Student: One glutamate on a target helix sits among an arginine from each antibody chain, a serine and a phenylalanine. The target is a TetR family transcriptional regulator from Pseudomonas, possibly just one domain.

Target sequence: MRDKATALRNQMVDVMERFANENPGIPAQVLMAGLGELVVQFSVSQVGPGMTIRFLDDLREAVQRLGQAH

Starting antibody Fv: VH: EVQLVESGGGLVQPDGSLRLSCAVSGYRVSDFFVHNWIRQAPGKGLEWVASVDYFGNKYYNPSVKGRITISRDDSKNTFYLQMNSLRAEDTAVYYCARSFKVGRLSTMSVWGQGTLVTVSS VL: DIQLTQSPSSLSASVGDRVTITCRASQSLRDEFNNYLNWYQQKPGKAPKLLIYAASTLRSGVPSRFSGSGSGTDFTLTISSLQPEDFATYYCQQTLTDEHTFGQGTKVEIK

The two are predicted to dock like this:
Amino acid sequence: MRDKATALRNQMVDVMERFANENPGIPAQVLMAGLGELVVQFSVSQVGPGMTIRFLDDLREAVQRLGQAH
Amino acid sequence: EVQLVESGGGLVQPDGSLRLSCAVSGYRVSDFFVHNWIRQAPGKGLEWVASVDYFGNKYYNPSVKGRITISRDDSKNTFYLQMNSLRAEDTAVYYCARSFKVGRLSTMSVWGQGTLVTVSS
Amino acid sequence: DIQLTQSPSSLSASVGDRVTITCRASQSLRDEFNNYLNWYQQKPGKAPKLLIYAASTLRSGVPSRFSGSGSGTDFTLTISSLQPEDFATYYCQQTLTDEHTFGQGTKVEIK
């Protein structure tokens, strides 16, 4: 399960770069908005808003770990 | 079409100076990519020289630190490598390259064709 | 400072051979998210071309005969059936640190 999630994430990196090449000058915030909307909409549709909020708390914790590594 | 083109190479004397340019087209040099210089001495491997990220942070190979400066000019859609106090060991083909970076995952997926710098004694 | 050591420095092989190239890092290139090792191919007189990133992820458009494996300090690039166009020098690169180190290269020649 974790290995497949990693594979998906890495494939999404290629998609992000290709999208940026097709949209010169696109701000990073637009990419973040599109990805964020996808995650929220998919999660709510699969597990509902309550479990989605818990998932978002896990993401907040991941942001803290990445900030400490830099 | 995304493209990088190096210019400014040539013959230079030891202790001389040279500025390389990488003209960017198909995107803005101010976009959220990392811009890099990589060099390759004749018959040798690739050596990373310098990088500048989206925020303007600059990173240098310790072997060239203090002699080499990377910079970016958004108005000209170009980034540069200023090389000072040149030595014979700096003789190489210099490539510019663009990286897409997500965290520490960084891939140099777009390269120029290189410009030769020769430091002759 | 991270050092990358490739083995072998050069090799000769026939078309159709399975070719294996290794890259050893002086420290682990892994964190909780990725292994931060890329593979590049360079043909004479040309700029390098990205083949594999994150140790094992094949770049779009790269032939499936190329694969990458390994984790931590030991990584492998494999060409399952060598083709004439695979004549090149292959480089590993680490991106764990902002000082993106390359290996010294492995030259692949046809017998």
């Amino acid at each position: 399960m974790r290995d497949k999630a990693t594979a998906l994430r890495n494939q999404m990196v290629d998609v992000m770069e290709r999208f940026a090449n097709e949209n010169p000058g696109i701000p990073a915030q637009v990419l973040m908005a599109g990805l964020g909307e996808l995650v929220v909409q998919f999660s709510v549709s699969q597990v509902g808003p309550g479990m989605t909020i818990r998932f978002l708390d896990d993401l907040r914790e991941a942001v803290q770990r990445l900030g400490q590594a830099h | 079409e995304v493209q990088l083109v190096e210019s400014g190479g040539g013959l230079v004397q030891p202790d001389g100076s040279l500025r390389l340019s990488c003209a960017v087209s198909g995107y803005r040099v101010s976009d959220f990519f990392v811009h890099n210089w990589i060099r390759q001495a004749p018959g040798k491997g690739l050596e990373w020289v310098a990088s500048v990220d989206y925020f303007g942070n600059k990173y240098y190979n310790p072997s060239v630190k203090g002699r080499i400066t990377i910079s970016r000019d958004d108005s000209k859609n170009t980034f540069y490598l200023q090389m000072n106090s040149l030595r014979a060991e700096d003789t190489a083909v210099y490539y510019c390259a663009r990286s897409f970076k997500v965290g520490r995952l960084s891939t140099m997926s777009v390269w120029g064709q290189g410009t030769l710098v020769t430091v002759s004694s | 400072d991270i050092q990358l050591t490739q083995s072998p420095s050069s090799l000769s092989a026939s078309v159709g051979d399975r070719v294996t190239i290794t890259c050893r890092a002086s420290q682990s290139l892994r964190d909780e998210f990725n292994n931060y090792l890329n593979w590049y191919q360079q043909k004479p007189g040309k700029a390098p071309k990205l083949l594999i990133y994150a140790a094992s992820t094949l770049r779009s458009g790269v032939p499936s005969r190329f694969s990458g494996s390994g984790s931590g300090t030991d990584f492998t690039l494999t060409i399952s059936s060598l083709q004439p166009e695979d004549f090149a020098t292959y480089y590993c690169q680490q991106t764990l640190t902002d000082e993106h180190t390359f290996g010294q290269g492995t030259k692949v020649e046809i017998k």

How should I read this site?

Tutor: That glutamate is Glu17. Antibody residues carry HC or LC for heavy or light chain, numbered sequentially along each; unmarked residues are the target's. All structures and binding changes here come from a model's assessment of each interface, not from measurement. Each mutant is compared with the reference, the best design so far.

Student: HC Arg98, in CDR-H3, makes a salt bridge with Glu17 and a hydrogen bond to Asn21. What about HC Arg98 to Gly?

Tutor: It is predicted to weaken binding greatly, and the model cannot place the antibody reliably. Glycine has no side chain to supply either interaction, the likely cause.

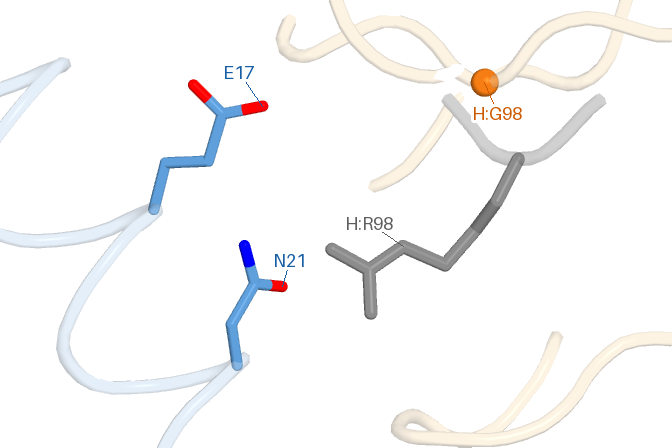
HC Arg98 to Gly near Glu17 and Asn21, with the old side chain gray, the new residue orange and target residues blue. Dashes in these pictures mark polar contacts in a single prediction; the text counts only contacts that most of the models share.

Student: HC Val102 rests on Val13. In CDR-L1, LC Glu32 pairs with Arg65, while LC Phe33 touches Leu66 and bonds through its backbone to Arg9. Suppose we combine HC Val102 to Pro, LC Glu32 to Leu and LC Phe33 to Leu?

Tutor: Computed binding drops sharply, with no dependable pose. Leucine cannot keep the salt bridge and proline may distort CDR-H3, but their effects are inseparable here.

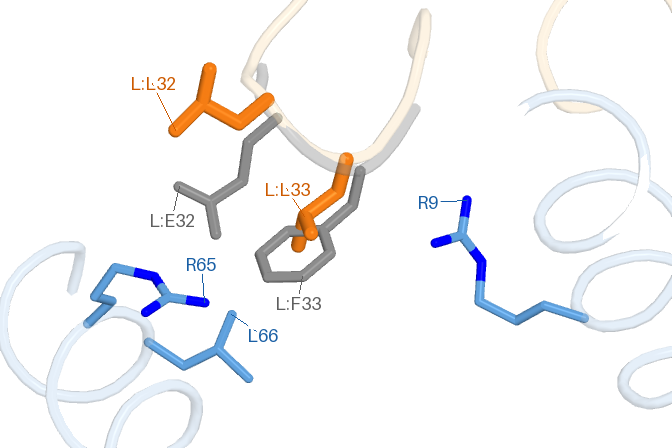
LC Glu32 to Leu and LC Phe33 to Leu, overlaid on the reference pose near Arg9, Arg65 and Leu66.

Student: HC Phe32, in CDR-H1, nestles against Ala20, Ile26, Pro27, Ala28 and Leu31. Framework LC Tyr53 packs against and hydrogen-bonds to Asn10 and Asp14. What of HC Phe32 to Met and LC Tyr53 to Arg, with HC Arg98 to Tyr at the Glu17 contact?

Tutor: That scores far below the reference and leaves the pose uncertain. Losing the charge at HC 98 might suffice, given the glycine result, so we learn little about the others.

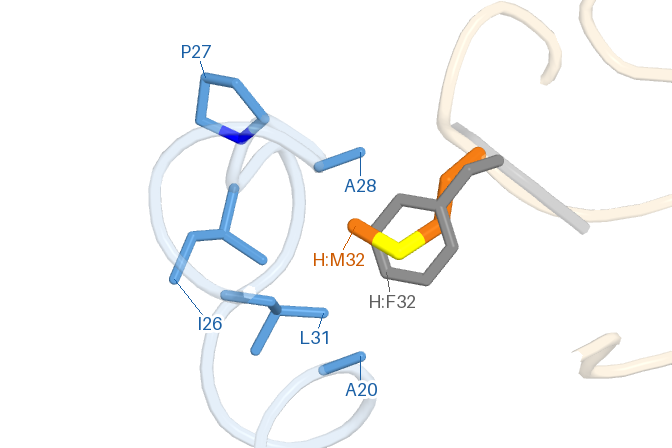
HC Phe32 to Met beside Ala20, Ile26, Pro27, Ala28 and Leu31.

Student: LC Arg59, in CDR-L2, bridges to Asp14 and Glu17. How does LC Arg59 to Ile fare?

Tutor: It is predicted to be very damaging, and no convincing complex emerges. Isoleucine presumably leaves these neighboring acids short of positive charge.

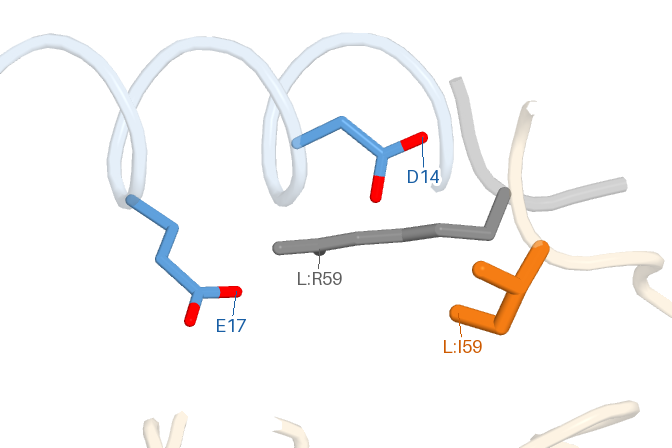
LC Arg59 to Ile near Asp14 and Glu17.

Student: HC Phe33 grazes Ala20 and Asn21, HC Ser109 hydrogen-bonds to Glu17, and LC Phe33 meets Arg9 and Leu66. What about HC Phe33 to Leu, HC Ser109 to Gly and LC Phe33 to Tyr?

Tutor: Together they send computed binding far down, without a trustworthy pose. The missing serine hydroxyl is one suspect, though nothing isolates it.

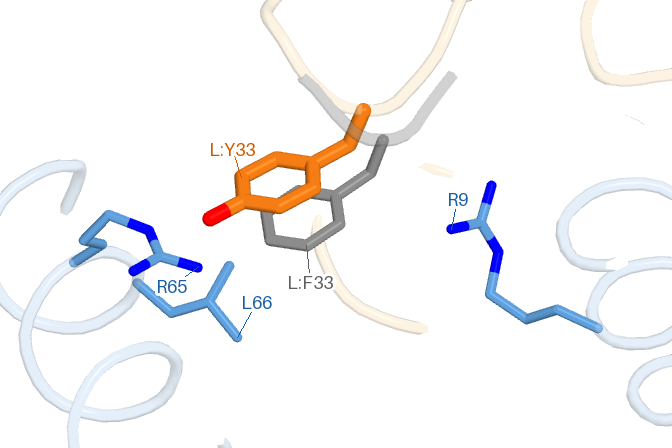
LC Phe33 to Tyr, overlaid on the reference pose near Arg9, Arg65 and Leu66.

Student: And HC Ser109 to Tyr alone, at that hydrogen bond to Glu17?

Tutor: The mutant scores far below the reference, its placement unresolved. Tyrosine has a hydroxyl too, but its ring probably holds it too far out and crowds the site.

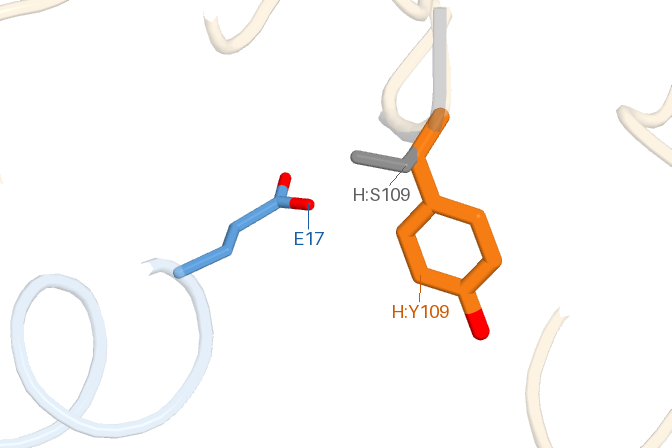
HC Ser109 to Tyr beside Glu17.

Student: HC Thr107, in CDR-H3, only brushes Glu17. What does HC Thr107 to Arg do?

Tutor: It is predicted to strengthen binding, and becomes the reference. The arginine lies against Asp14 and forms salt bridges with it and Glu17. LC Tyr53 loses its hold on Asp14, and LC Thr57 its hydrogen bond to Asn10, but the added charge pairing apparently outweighs that.

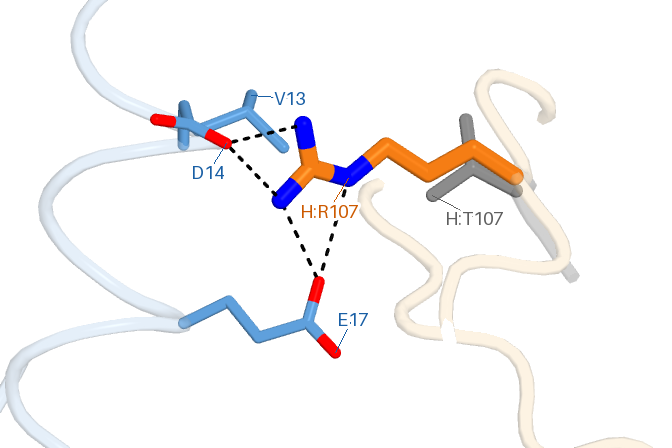
HC Thr107 to Arg near Val13, Asp14 and Glu17.

Student: Take that arginine on the acids, LC Phe33 on Arg9 and Leu66, and LC Ser60, which skims Asp14 and Arg18. What about HC Arg107 to Tyr, LC Phe33 to Arg and LC Ser60 to Gly?

Tutor: The combination is predicted to be severely damaging, with no settled pose. It removes the new salt bridges and puts positive charge near Arg9; either could contribute.

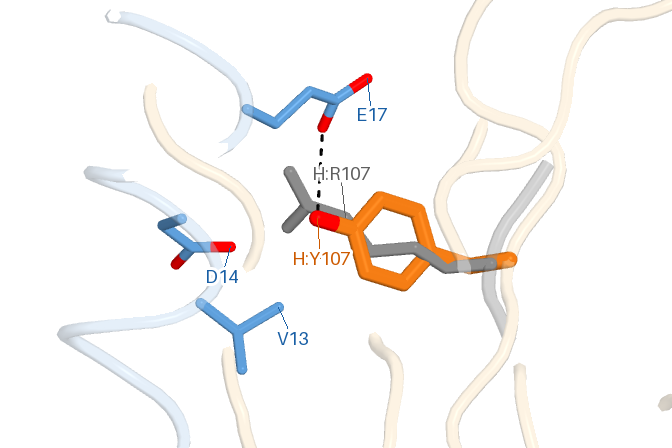
HC Arg107 to Tyr near Val13, Asp14 and Glu17.

Student: HC Val102 touches Val13, LC Glu32 pairs with Arg65, and LC Thr57 lies against Asn10 and Gln11. Suppose we make HC Val102 to Met, LC Glu32 to Asn and LC Thr57 to Leu?

Tutor: Computed binding falls steeply, and the pose is unreliable. A lost charge pair, or greasy leucine facing polar amides, could be responsible, as could the longer methionine.

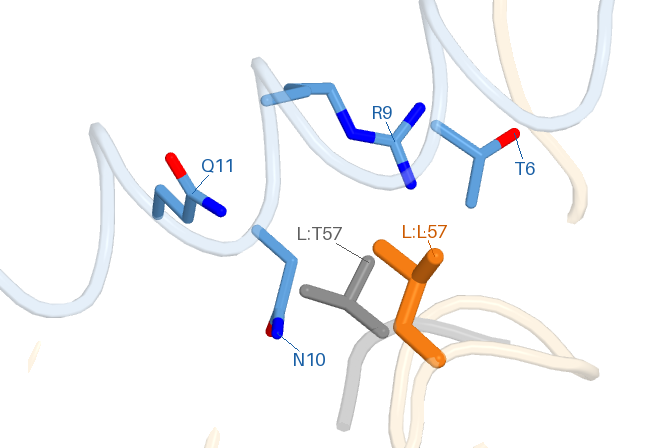
LC Thr57 to Leu near Thr6, Arg9, Asn10 and Gln11.

Student: HC Arg28, in CDR-H1, has no consistent target contact. What happens with HC Arg28 to Phe?

Tutor: This is predicted to be advantageous, and the reference now includes it. The ring settles on Pro24 and Gly25 in the target's loop. Proline's ring and glycine's exposed backbone plausibly suit a flat, nonpolar partner.

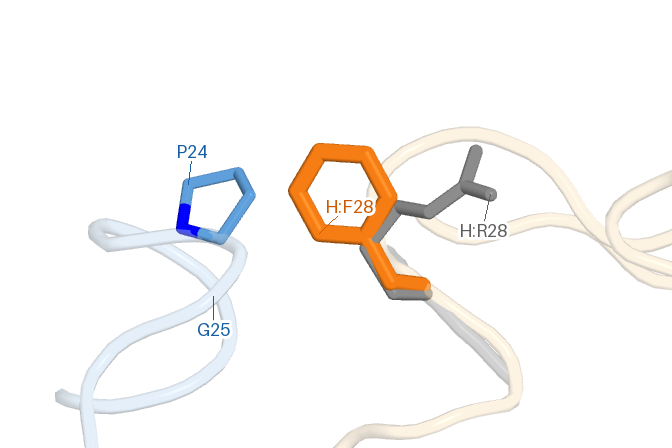
HC Arg28 to Phe beside Pro24 and Gly25.

Student: HC Leu105, in CDR-H3, now makes only glancing contact with Asn10 and Val13. And HC Leu105 to Ile?

Tutor: It is predicted to be tolerated, scoring about level, so the reference stays. Isoleucine packs against Val13, as does LC Tyr53, but those contacts bring no clear gain.

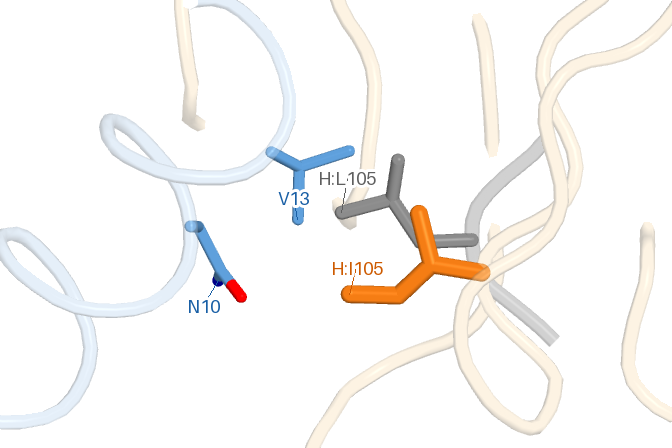
HC Leu105 to Ile near Asn10 and Val13.

Student: HC Gly26 lightly touches Asn21 and Pro24, HC Phe32 occupies the patch around Ile26, and LC Asn34 now hydrogen-bonds to Asn10. What about HC Gly26 to Arg, HC Phe32 to Glu and LC Asn34 to Phe?

Tutor: They are predicted to weaken binding drastically, leaving no credible pose. Glutamate seems ill-suited to that hydrophobic patch, although both other mutations add bulk that may clash.

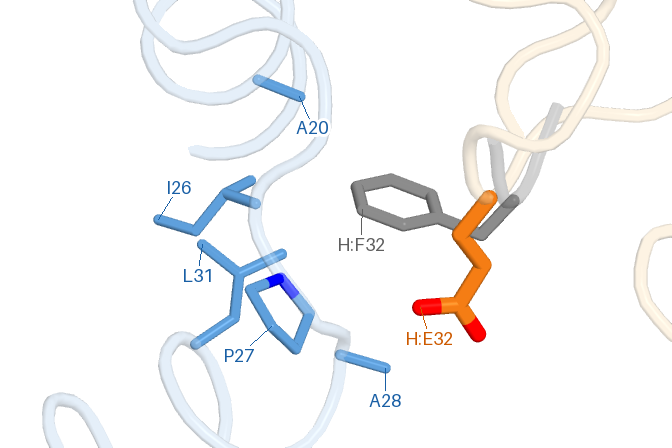
HC Phe32 to Glu beside Ala20, Ile26, Pro27, Ala28 and Leu31.

Student: LC Ala54, in CDR-L2, sits against Asn10. How about LC Ala54 to Gly?

Tutor: Computed binding is essentially unchanged, and we keep alanine. Glycine hardly reaches Asn10, while LC Thr57 regains its hydrogen bond there, perhaps compensating.

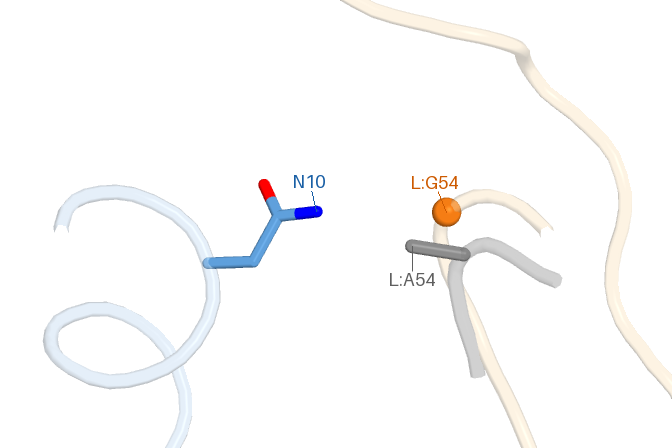
LC Ala54 to Gly beside Asn10.

Student: HC Tyr27 grazes Pro24, HC Asp31 hydrogen-bonds to the Gly25 backbone, and HC Val102 contacts Val13. What of HC Tyr27 to Pro, HC Asp31 to Tyr and HC Val102 to His?

Tutor: That mutant scores far below the reference and cannot be positioned with confidence. Proline may reshape CDR-H1, and histidine is a more polar neighbor for Val13, but the cause remains open.

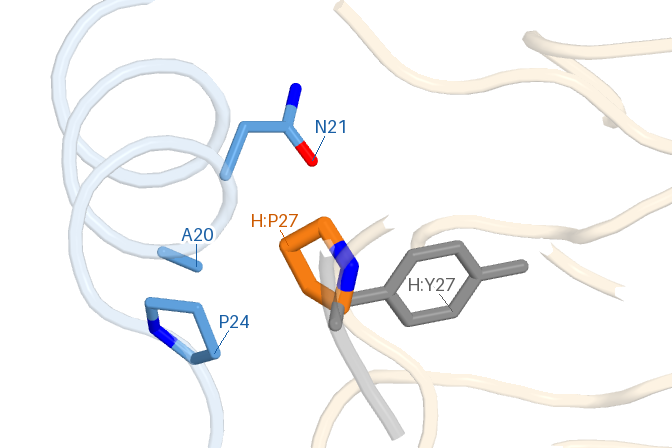
HC Tyr27 to Pro near Ala20, Asn21 and Pro24.

Student: HC Phe28 covers Pro24 and Gly25. What does HC Phe28 to Val give?

Tutor: Computed binding goes down. Valine scarcely reaches Gly25, and HC Phe32 loses its contact with Pro27. Being hydrophobic seems insufficient here; the ring's breadth probably matters.

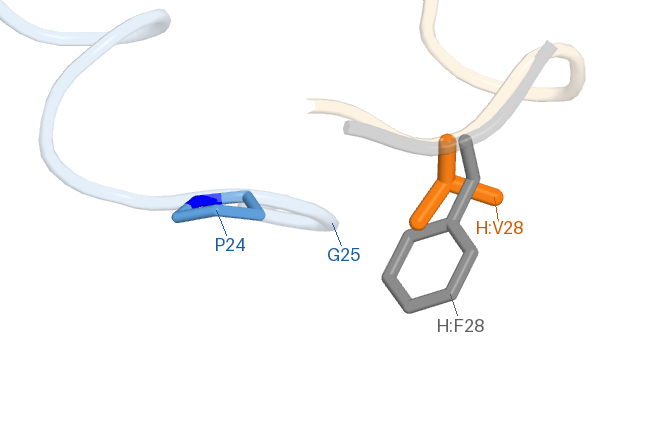
HC Phe28 to Val beside Pro24 and Gly25.

Student: HC Leu105 brushes Asn10 and Val13, HC Ser106 has no lasting contact, and LC Asn34 bonds to Asn10. What about HC Leu105 to Ile, HC Ser106 to Asn and LC Asn34 to Gly?

Tutor: This scores above the reference and replaces it. Isoleucine and LC Tyr53 pack against Val13, and LC Thr57 hydrogen-bonds to Asn10. Neither the new asparagine nor the glycine holds a steady contact. Since isoleucine alone makes little difference, the gain probably involves one or both of them, though the contacts don't show how.

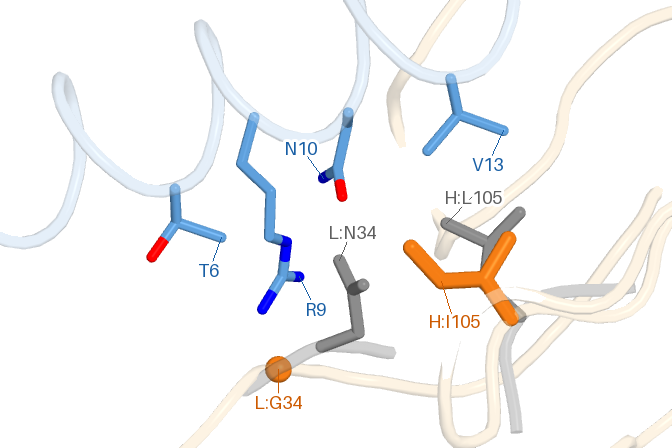
HC Leu105 to Ile and LC Asn34 to Gly near Thr6, Arg9, Asn10 and Val13.

Student: Which design is best overall?

Tutor: That one, carrying HC Arg28 to Phe, HC Leu105 to Ile, HC Ser106 to Asn, HC Thr107 to Arg and LC Asn34 to Gly. Its predicted binding is far above the start's, with moderate confidence in the interface.

Final sequences: VH: EVQLVESGGGLVQPDGSLRLSCAVSGYFVSDFFVHNWIRQAPGKGLEWVASVDYFGNKYYNPSVKGRITISRDDSKNTFYLQMNSLRAEDTAVYYCARSFKVGRINRMSVWGQGTLVTVSS VL: DIQLTQSPSSLSASVGDRVTITCRASQSLRDEFGNYLNWYQQKPGKAPKLLIYAASTLRSGVPSRFSGSGSGTDFTLTISSLQPEDFATYYCQQTLTDEHTFGQGTKVEIK

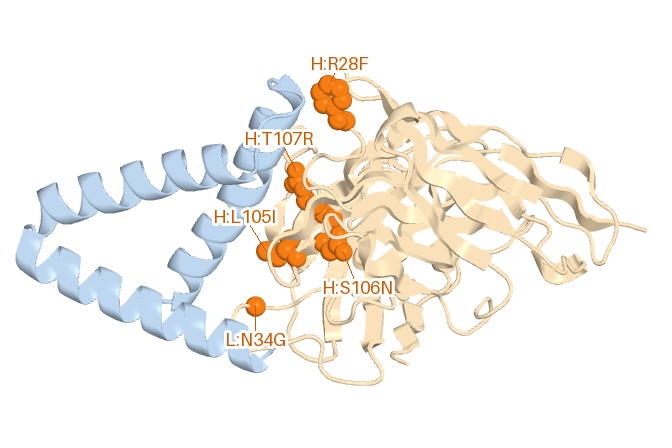
The whole final complex, with the target pale blue, the antibody pale orange and side chains that differ from the start as orange spheres.

Student: So what does this target want?

Tutor: The predictions favor positive charge facing Asp14 and Glu17, from arginines at HC 98 and HC 107, with a small hydrogen-bonding serine at HC 109. They also favor keeping LC Arg59, although its salt bridges are absent from the final model. Pro24 and Gly25 prefer a broad aromatic ring at HC 28.

Less directly tested, HC Phe32 covers the hydrophobic patch around Ile26, and HC Phe100, HC Val102 and HC Ile105 gather on Val13. LC Tyr53 and LC Thr57 offer hydrogen bonds to Asn10, and LC Phe33 meets Arg9 and Leu66.

The predictions argue against removing arginines near the acids, adding bulk at HC 109 or shrinking HC 28. Replacing several established contacts at once also scores poorly, without revealing which matters most.